# Substitutions in a minibinder directed at an aryl-sulfate sulfotransferase

The site on this aryl-sulfate sulfotransferase from Phyllobacteriaceae posed a mixed chemical problem. Its helices carried nonpolar side chains next to charged and hydrogen-bonding groups, so a binder covering the former also had to accommodate the latter, which are costly to remove from water. All structures and effects on binding described here were computed by a structure prediction model, making them plausible estimates rather than measurements.

The target sequence, possibly one domain of the enzyme, was: MNGPAGPAPQSGSPQSGSIVRKRSISIRGHATSFSLEDAFFEIVEAIARQRGISLAALVAEIDDNRDKRANLSSALRLHALEWVKSGGRIEE

The starting minibinder, of 71 residues, was: SEIERLVAELESMGLDVDTFVEAARGLKGFKRPEALFGGMVRQVRDESGIEPTPEIVAILERLFELLQAEN

Structure prediction before any mutation:
Amino acid sequence: MNGPAGPAPQSGSPQSGSIVRKRSISIRGHATSFSLEDAFFEIVEAIARQRGISLAALVAEIDDNRDKRANLSSALRLHALEWVKSGGRIEE
Amino acid sequence: SEIERLVAELESMGLDVDTFVEAARGLKGFKRPEALFGGMVRQVRDESGIEPTPEIVAILERLFELLQAEN
Repeated sequence: MNGPAGPAPQSGSPQSGSIVRKRSISIRGHATSFSLEDAFFEIVEAIARQRGISLAALVAEIDDNRDKRANLSSALRLHALEWVKSGGRIEE
Repeated sequence: SEIERLVAELESMGLDVDTFVEAARGLKGFKRPEALFGGMVRQVRDESGIEPTPEIVAILERLFELLQAEN
């Protein structure tokens, strides 16, 4: 189990960026969770890399600045879509 | 144009599709842009306050396809 073969789905399953996964990170000592599609999570990771900050720092920033009526998942999704709209690109 | 007609139709139903349209255009050149479609529909729901019916989803899907094919 500790080998290179992880518990993640393998190539024989439907491979889709639309799969929603629950994710947890620590923000200022508190566990924070959100549910996000793989394709959106990849974009959020790319934004963090482009800005030279950690994923946790980016999520914390978005959480701090979001409309209180929007849940964190929705705020992350919006941030990803706005980045795409402004010309952001993944993997190059 | 058909894009303009579909946008007008969605807006007549009370939907705000500005983010959807601009994001779909920005997705040209992405490896699997269709993987984002479900989340984009959920974002329309969140921004409009209206749960999309199967009819609305079908219109959004057609709009997505047209925006991906736009030159």

Each candidate was made from, and compared with, the working design, meaning the best design up to that point.

## Glu22Trp and Gly39Thr

Glu22Trp in binder helix 2, combined with Gly39Thr in helix 3, was predicted to diminish binding greatly. Glu22 had formed a salt bridge with target Lys85, while Gly39 lay close to target Glu37, Phe40 and Arg77. The candidate could not be placed reliably, so lost charge pairing and crowding both remained possible causes.

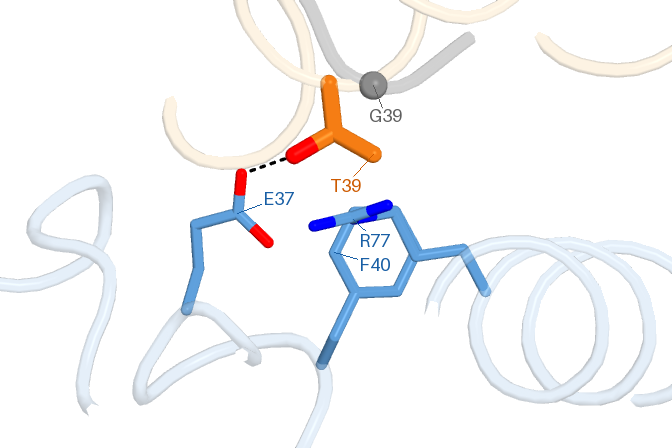
Gly39Thr near target Glu37, Phe40 and Arg77, with the old residue gray, the new one orange and target residues blue. These views use one predicted model apiece and draw its polar contacts as dashes; a bond that most other predictions lack is treated as absent in the text.

## Leu36Val and Arg42Trp

With Leu36Val and Arg42Trp in helix 3, predicted binding was sharply reduced. Leu36 had rested against target Ala39, Phe40 and Ile43, and Arg42 had paired with target Glu37. No dependable complex emerged; valine may have been too short, or tryptophan too bulky.

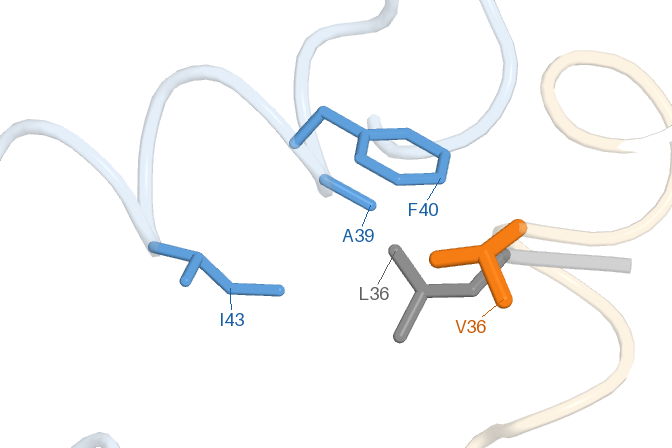
Leu36Val beside target Ala39, Phe40 and Ile43.

## Val57Thr

Val57Thr in helix 4 left predicted binding essentially unchanged and was not kept. Neither side chain engaged the target consistently, and the loss of a contact between binder Gln43 and target Leu78 carried no evident cost.

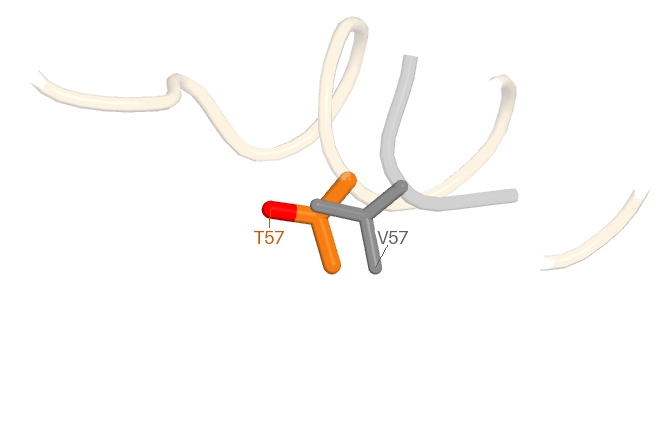
Val57Thr, with no target residue near enough to be drawn.

## Phe30Asp and Gly39Tyr

Phe30Asp in a binder loop, together with Gly39Tyr, was expected to reduce affinity severely. Phe30 had nestled among target Ile43, Val84, Arg89 and Ile90. Aspartate would bring charge into this largely nonpolar patch, and tyrosine might obstruct helix 3, but the modelled complex was too uncertain to distinguish these explanations.

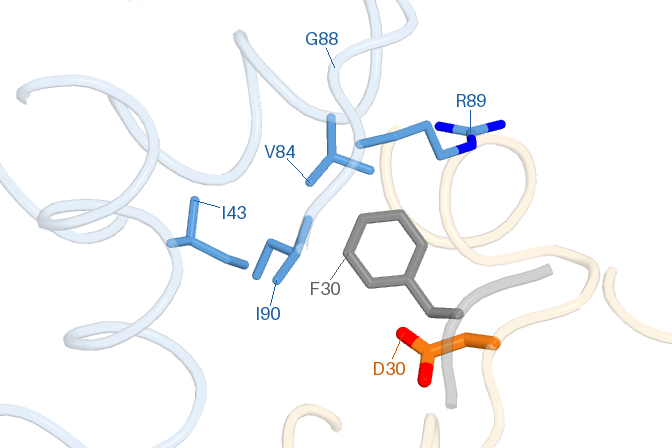
Phe30Asp, superimposed on the earlier pose, with target Ile43, Val84, Arg89 and Ile90.

## Glu22Gln and Arg42Pro

Glu22Gln with Arg42Pro was predicted to diminish binding. Gln22 still touched target Lys85 but formed no salt bridge, and Pro42 gave up the pairing with target Glu37. Binder Gln43 and Asp46 also lost their polar links to target Arg77, perhaps because proline disturbed helix 3.

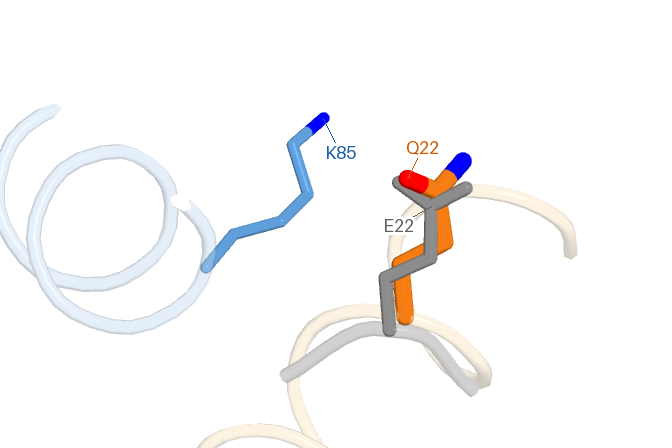
Glu22Gln beside target Lys85.

## Arg42Tyr

Predicted binding was about the same with Arg42Tyr, which was not retained. Tyrosine lay against target Glu37 in place of the salt bridge, and binder Gln43 shifted its packing from target Leu78 and Leu81 to Arg77. Relief of the repulsion between binder Arg42 and target Arg77 may have offset the losses.

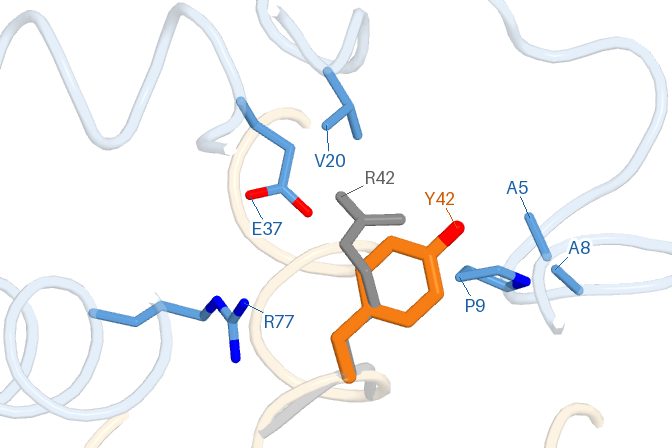
Arg42Tyr, with the old binder superimposed on the new pose, near target Val20, Glu37 and Arg77.

## Glu22Tyr and Gly26Gln

The helix 2 substitutions Glu22Tyr and Gly26Gln were expected to reduce affinity greatly. Both new side chains contacted target Lys85, but the salt bridge to it disappeared, as did the backbone hydrogen bond from Gly26 to target Arg89. Binder Gln43 also lost its packing against target Leu78 and Leu81. The new contacts apparently could not compensate.

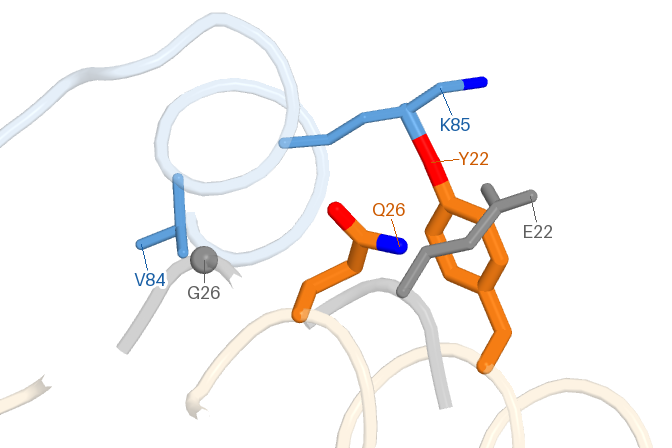
Gly26Gln and Glu22Tyr with target Val84 and Lys85.

## Leu27His and Leu36Lys

Leu27His in helix 2 and Leu36Lys together reduced predicted binding by a wide margin. Leu27 had covered target Val84, and Leu36 the patch around target Phe40. No trustworthy arrangement was found, plausibly because polar side chains are expensive to bury against such surfaces.

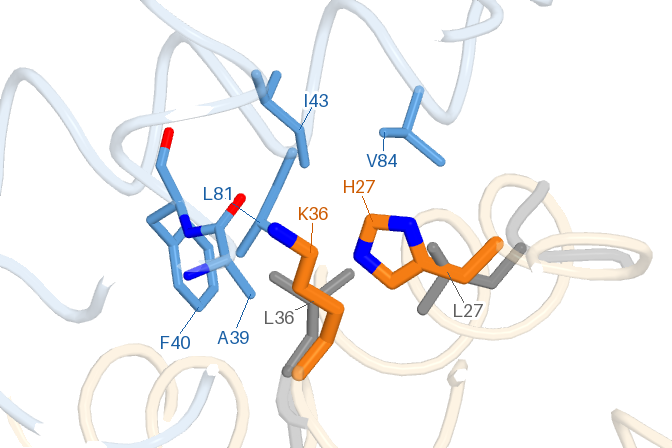
Leu36Lys and Leu27His, superimposed on the earlier pose, with target Ala39, Phe40, Ile43, Leu81 and Val84.

## Phe30Tyr and Leu36His

Phe30Tyr with Leu36His was predicted to diminish binding strongly. Both original residues had met target Ile43, and both replacements added polar atoms. The binder's position became uncertain, suggesting that an aromatic ring alone was insufficient at one or both positions.

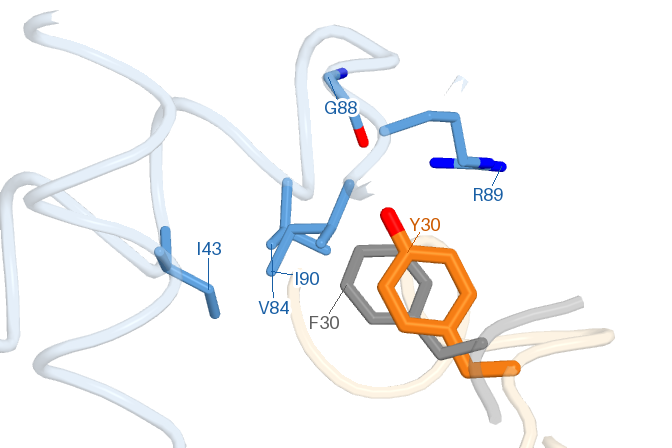
Phe30Tyr, superimposed on the earlier pose, with target Ile43, Val84, Arg89 and Ile90.

## Arg42Thr and Gln43Phe

Arg42Thr and Gln43Phe in helix 3 were predicted to boost binding, and both entered the working design. Phe43 kept the contacts with target Leu78 and Leu81 while surrendering hydrogen bonds to target Ser74 and Arg77. Thr42 only grazed that arginine, and the salt bridges from binder Arg42 and Asp46 were lost. Better coverage of the leucines, reduced charge repulsion, or both may have outweighed these losses.

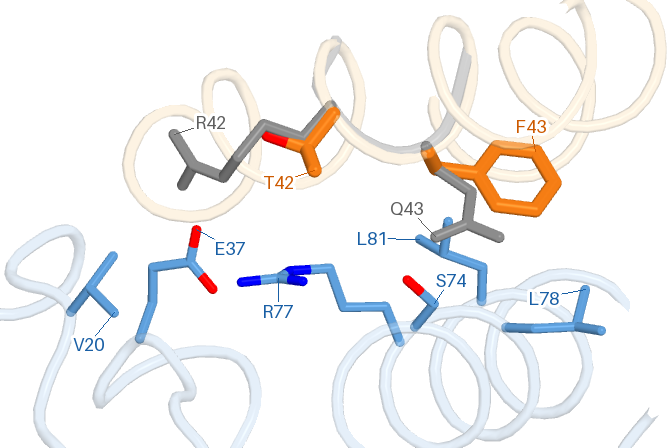
Gln43Phe and Arg42Thr with target Glu37, Ser74, Arg77, Leu78 and Leu81.

## Arg32Met

The loop substitution Arg32Met made no appreciable difference to predicted binding and was set aside. Contact moved from target Pro14 to neighbouring Gln15, suggesting that this position contributed little.

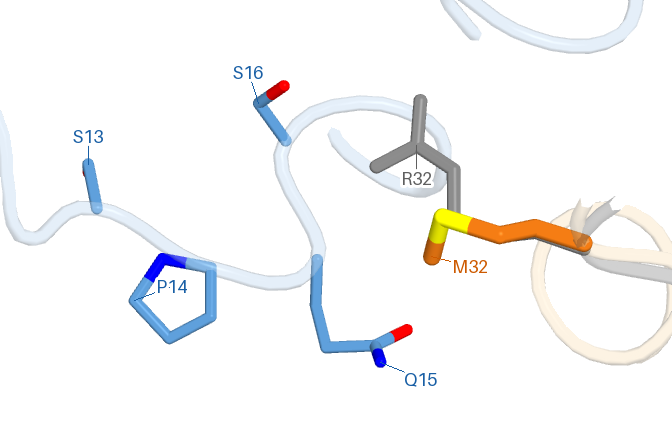
Arg32Met beside target Ser13, Pro14, Gln15 and Ser16.

## Leu27Ile and Phe43Gln

Predicted binding was reduced by Leu27Ile with the reversion Phe43Gln. Ile27 preserved the contact with target Val84, whereas Gln43 recovered its hydrogen bonds to target Ser74 and Arg77 but no longer covered Leu78. This was consistent with a preference for a ring at binder position 43, although isoleucine could also have contributed.

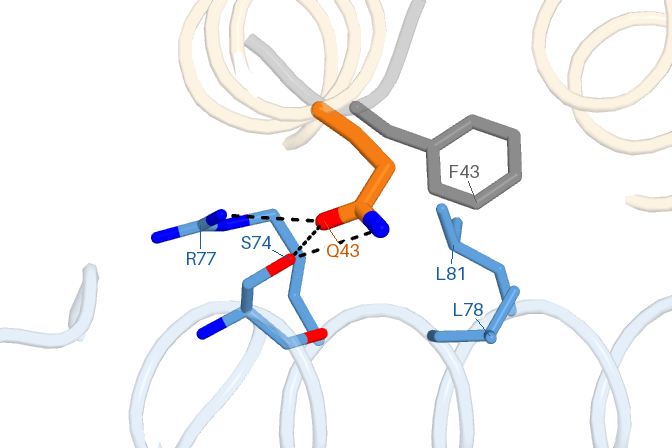
Phe43Gln with target Ser74, Arg77, Leu78 and Leu81.

## Phe43Asp and Asp46Gly

Phe43Asp and Asp46Gly in helix 3 were expected to reduce affinity drastically. They removed the ring covering target Leu78 and Leu81 and the side chain hydrogen-bonded to target Ser74, and no reliable binding mode remained. Charge beside the leucines and a helix loosened by glycine were both plausible causes.

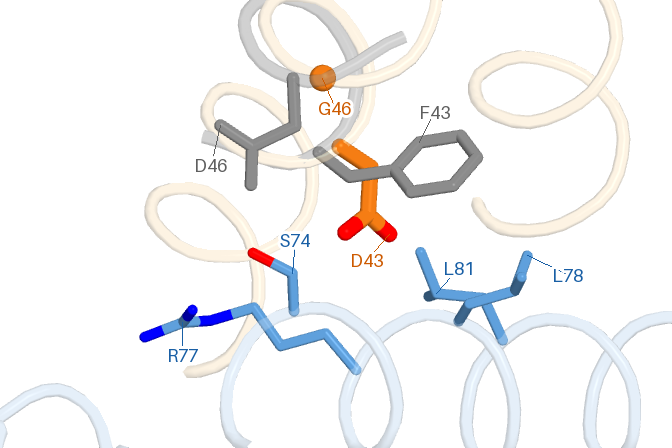
Phe43Asp and Asp46Gly, superimposed on the earlier pose, with target Ser74, Arg77, Leu78 and Leu81.

## Gly26Ala and Lys28Arg

With Gly26Ala and Lys28Arg in helix 2, predicted binding was effectively unchanged, and neither was adopted. Ala26 exchanged the backbone hydrogen bond to target Arg89 for contact with Val84, and Arg28 lost lysine's marginal contact with that arginine. Elsewhere, binder Thr19 reached target Leu81 while contacts with target Pro14 and Gly17 lapsed, so gains and losses seemingly balanced.

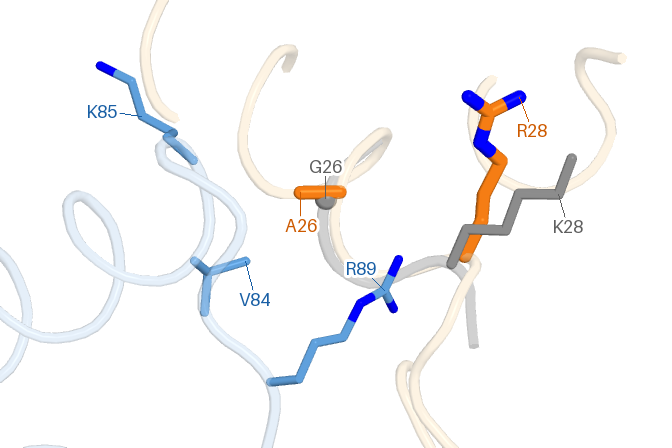
Gly26Ala and Lys28Arg with target Val84, Lys85 and Arg89.

## Gly38Pro and Glu47Gln

Gly38Pro and Glu47Gln in helix 3 were expected to enhance affinity, and both were carried forward. Gly38 had only brushed target Glu37, whereas Pro38 settled against target Ser18. Binder position 47 had no persistent partner before or after. Proline may have helped through packing or rigidity, but its effect was not separated from the removal of a negative charge.

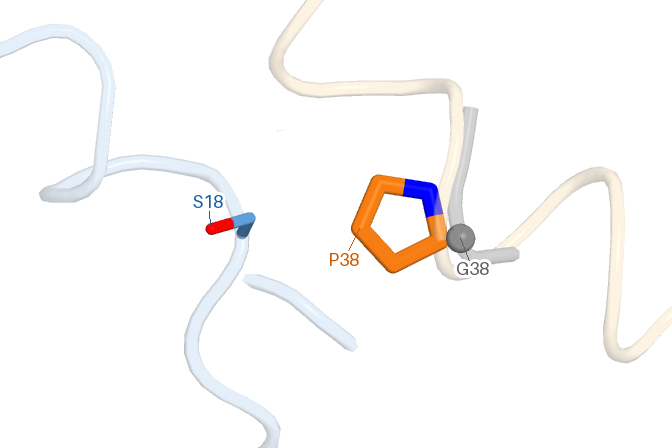
Gly38Pro beside target Ser18.

## Leu36Phe

Predicted binding was improved by Leu36Phe, which joined the working design. Like leucine, phenylalanine contacted target Ala39, Phe40 and Ile43, and binder Phe30 regained its contact with that isoleucine. The gain belonged to this substitution alone, probably because the larger ring filled the patch without adding polarity.

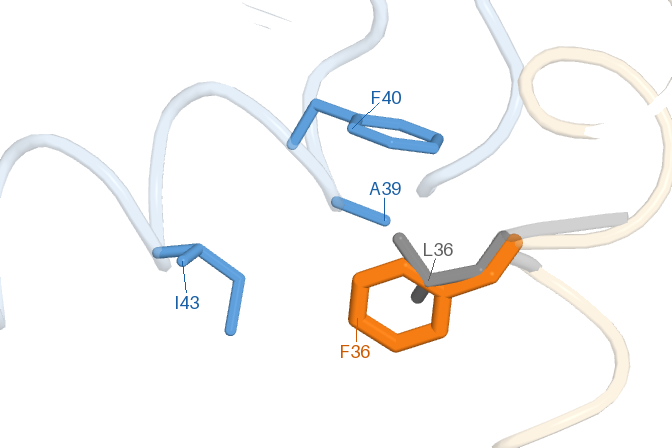
Leu36Phe beside target Ala39, Phe40 and Ile43.

## Ala35Ile and Phe43Trp

Ala35Ile and Phe43Trp in helix 3 were predicted to diminish binding greatly. Ile35 touched target Ala39 instead of Gly17, Trp43 stayed on target Leu78 and Leu81, and binder Phe30 lost contact with target Ile43. Added bulk may have shifted the binder, although these modest changes did not explain so large a decline.

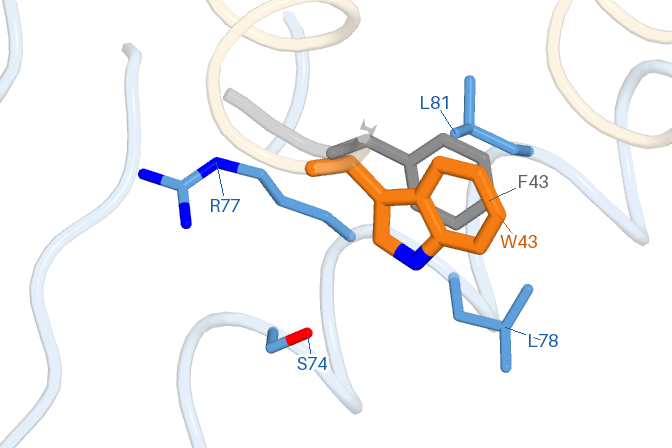
Phe43Trp with target Ser74, Arg77, Leu78 and Leu81.

## Arg32Asn and Phe43Tyr

Arg32Asn with Phe43Tyr left predicted binding much as it was, and the working design stood. Asn32, like arginine, made only glancing contact with target Gln15. Tyr43 still covered target Leu78 and Leu81, its hydroxyl apparently tolerated.

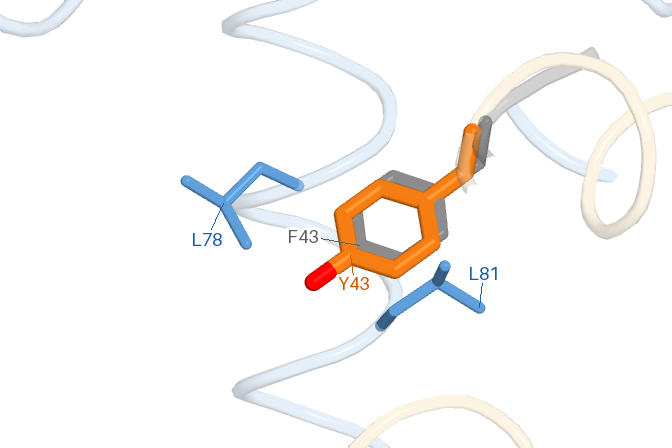
Phe43Tyr beside target Leu78 and Leu81.

## Leu36Phe, Gly38Pro, Arg42Thr, Gln43Phe and Glu47Gln together

The best design overall carried these five substitutions, all in helix 3. Its predicted binding was greatly improved over the starting design, and its interface was modelled with confidence.

Its sequence was: SEIERLVAELESMGLDVDTFVEAARGLKGFKRPEAFFPGMVTFVRDQSGIEPTPEIVAILERLFELLQAEN

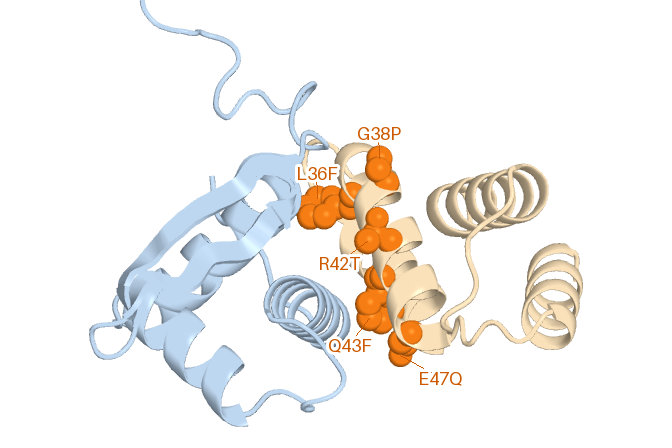
The final complex, with the target pale blue, the binder pale orange and side chains differing from the start as orange spheres.

The predictions favored a hydrophobic core built on three binder rings: Phe30 against target Ile43, Val84, Arg89 and Ile90; Phe36 against target Ala39, Phe40 and Ile43; and Phe43, or tyrosine there, against target Leu78 and Leu81. Only the benefit of Phe36 was isolated. Binder Ala23 and Met40 added nonpolar coverage of target Leu81, as Leu27 did for target Val84.

Around this core, the favored design paired binder Glu22 with target Lys85, and binder Asp46 with target Ser74 and Arg77, the latter salt bridge being present again in the final model. Binder Thr42 offered a small, neutral neighbour to that arginine, while Gly26 hydrogen-bonded to target Arg89 and Pro38 met target Ser18.

The predictions disfavored candidates with polar or charged residues at binder positions 27, 30 or 36, valine at 36, aspartate or tryptophan at 43, proline or tryptophan at 42, a larger residue in place of Gly39, or no acid at 22 or 46. Because these warnings came from paired substitutions, each remained an inference. Overall, the models favored well-fitted nonpolar rings bordered by acids facing the target's lysine and arginine.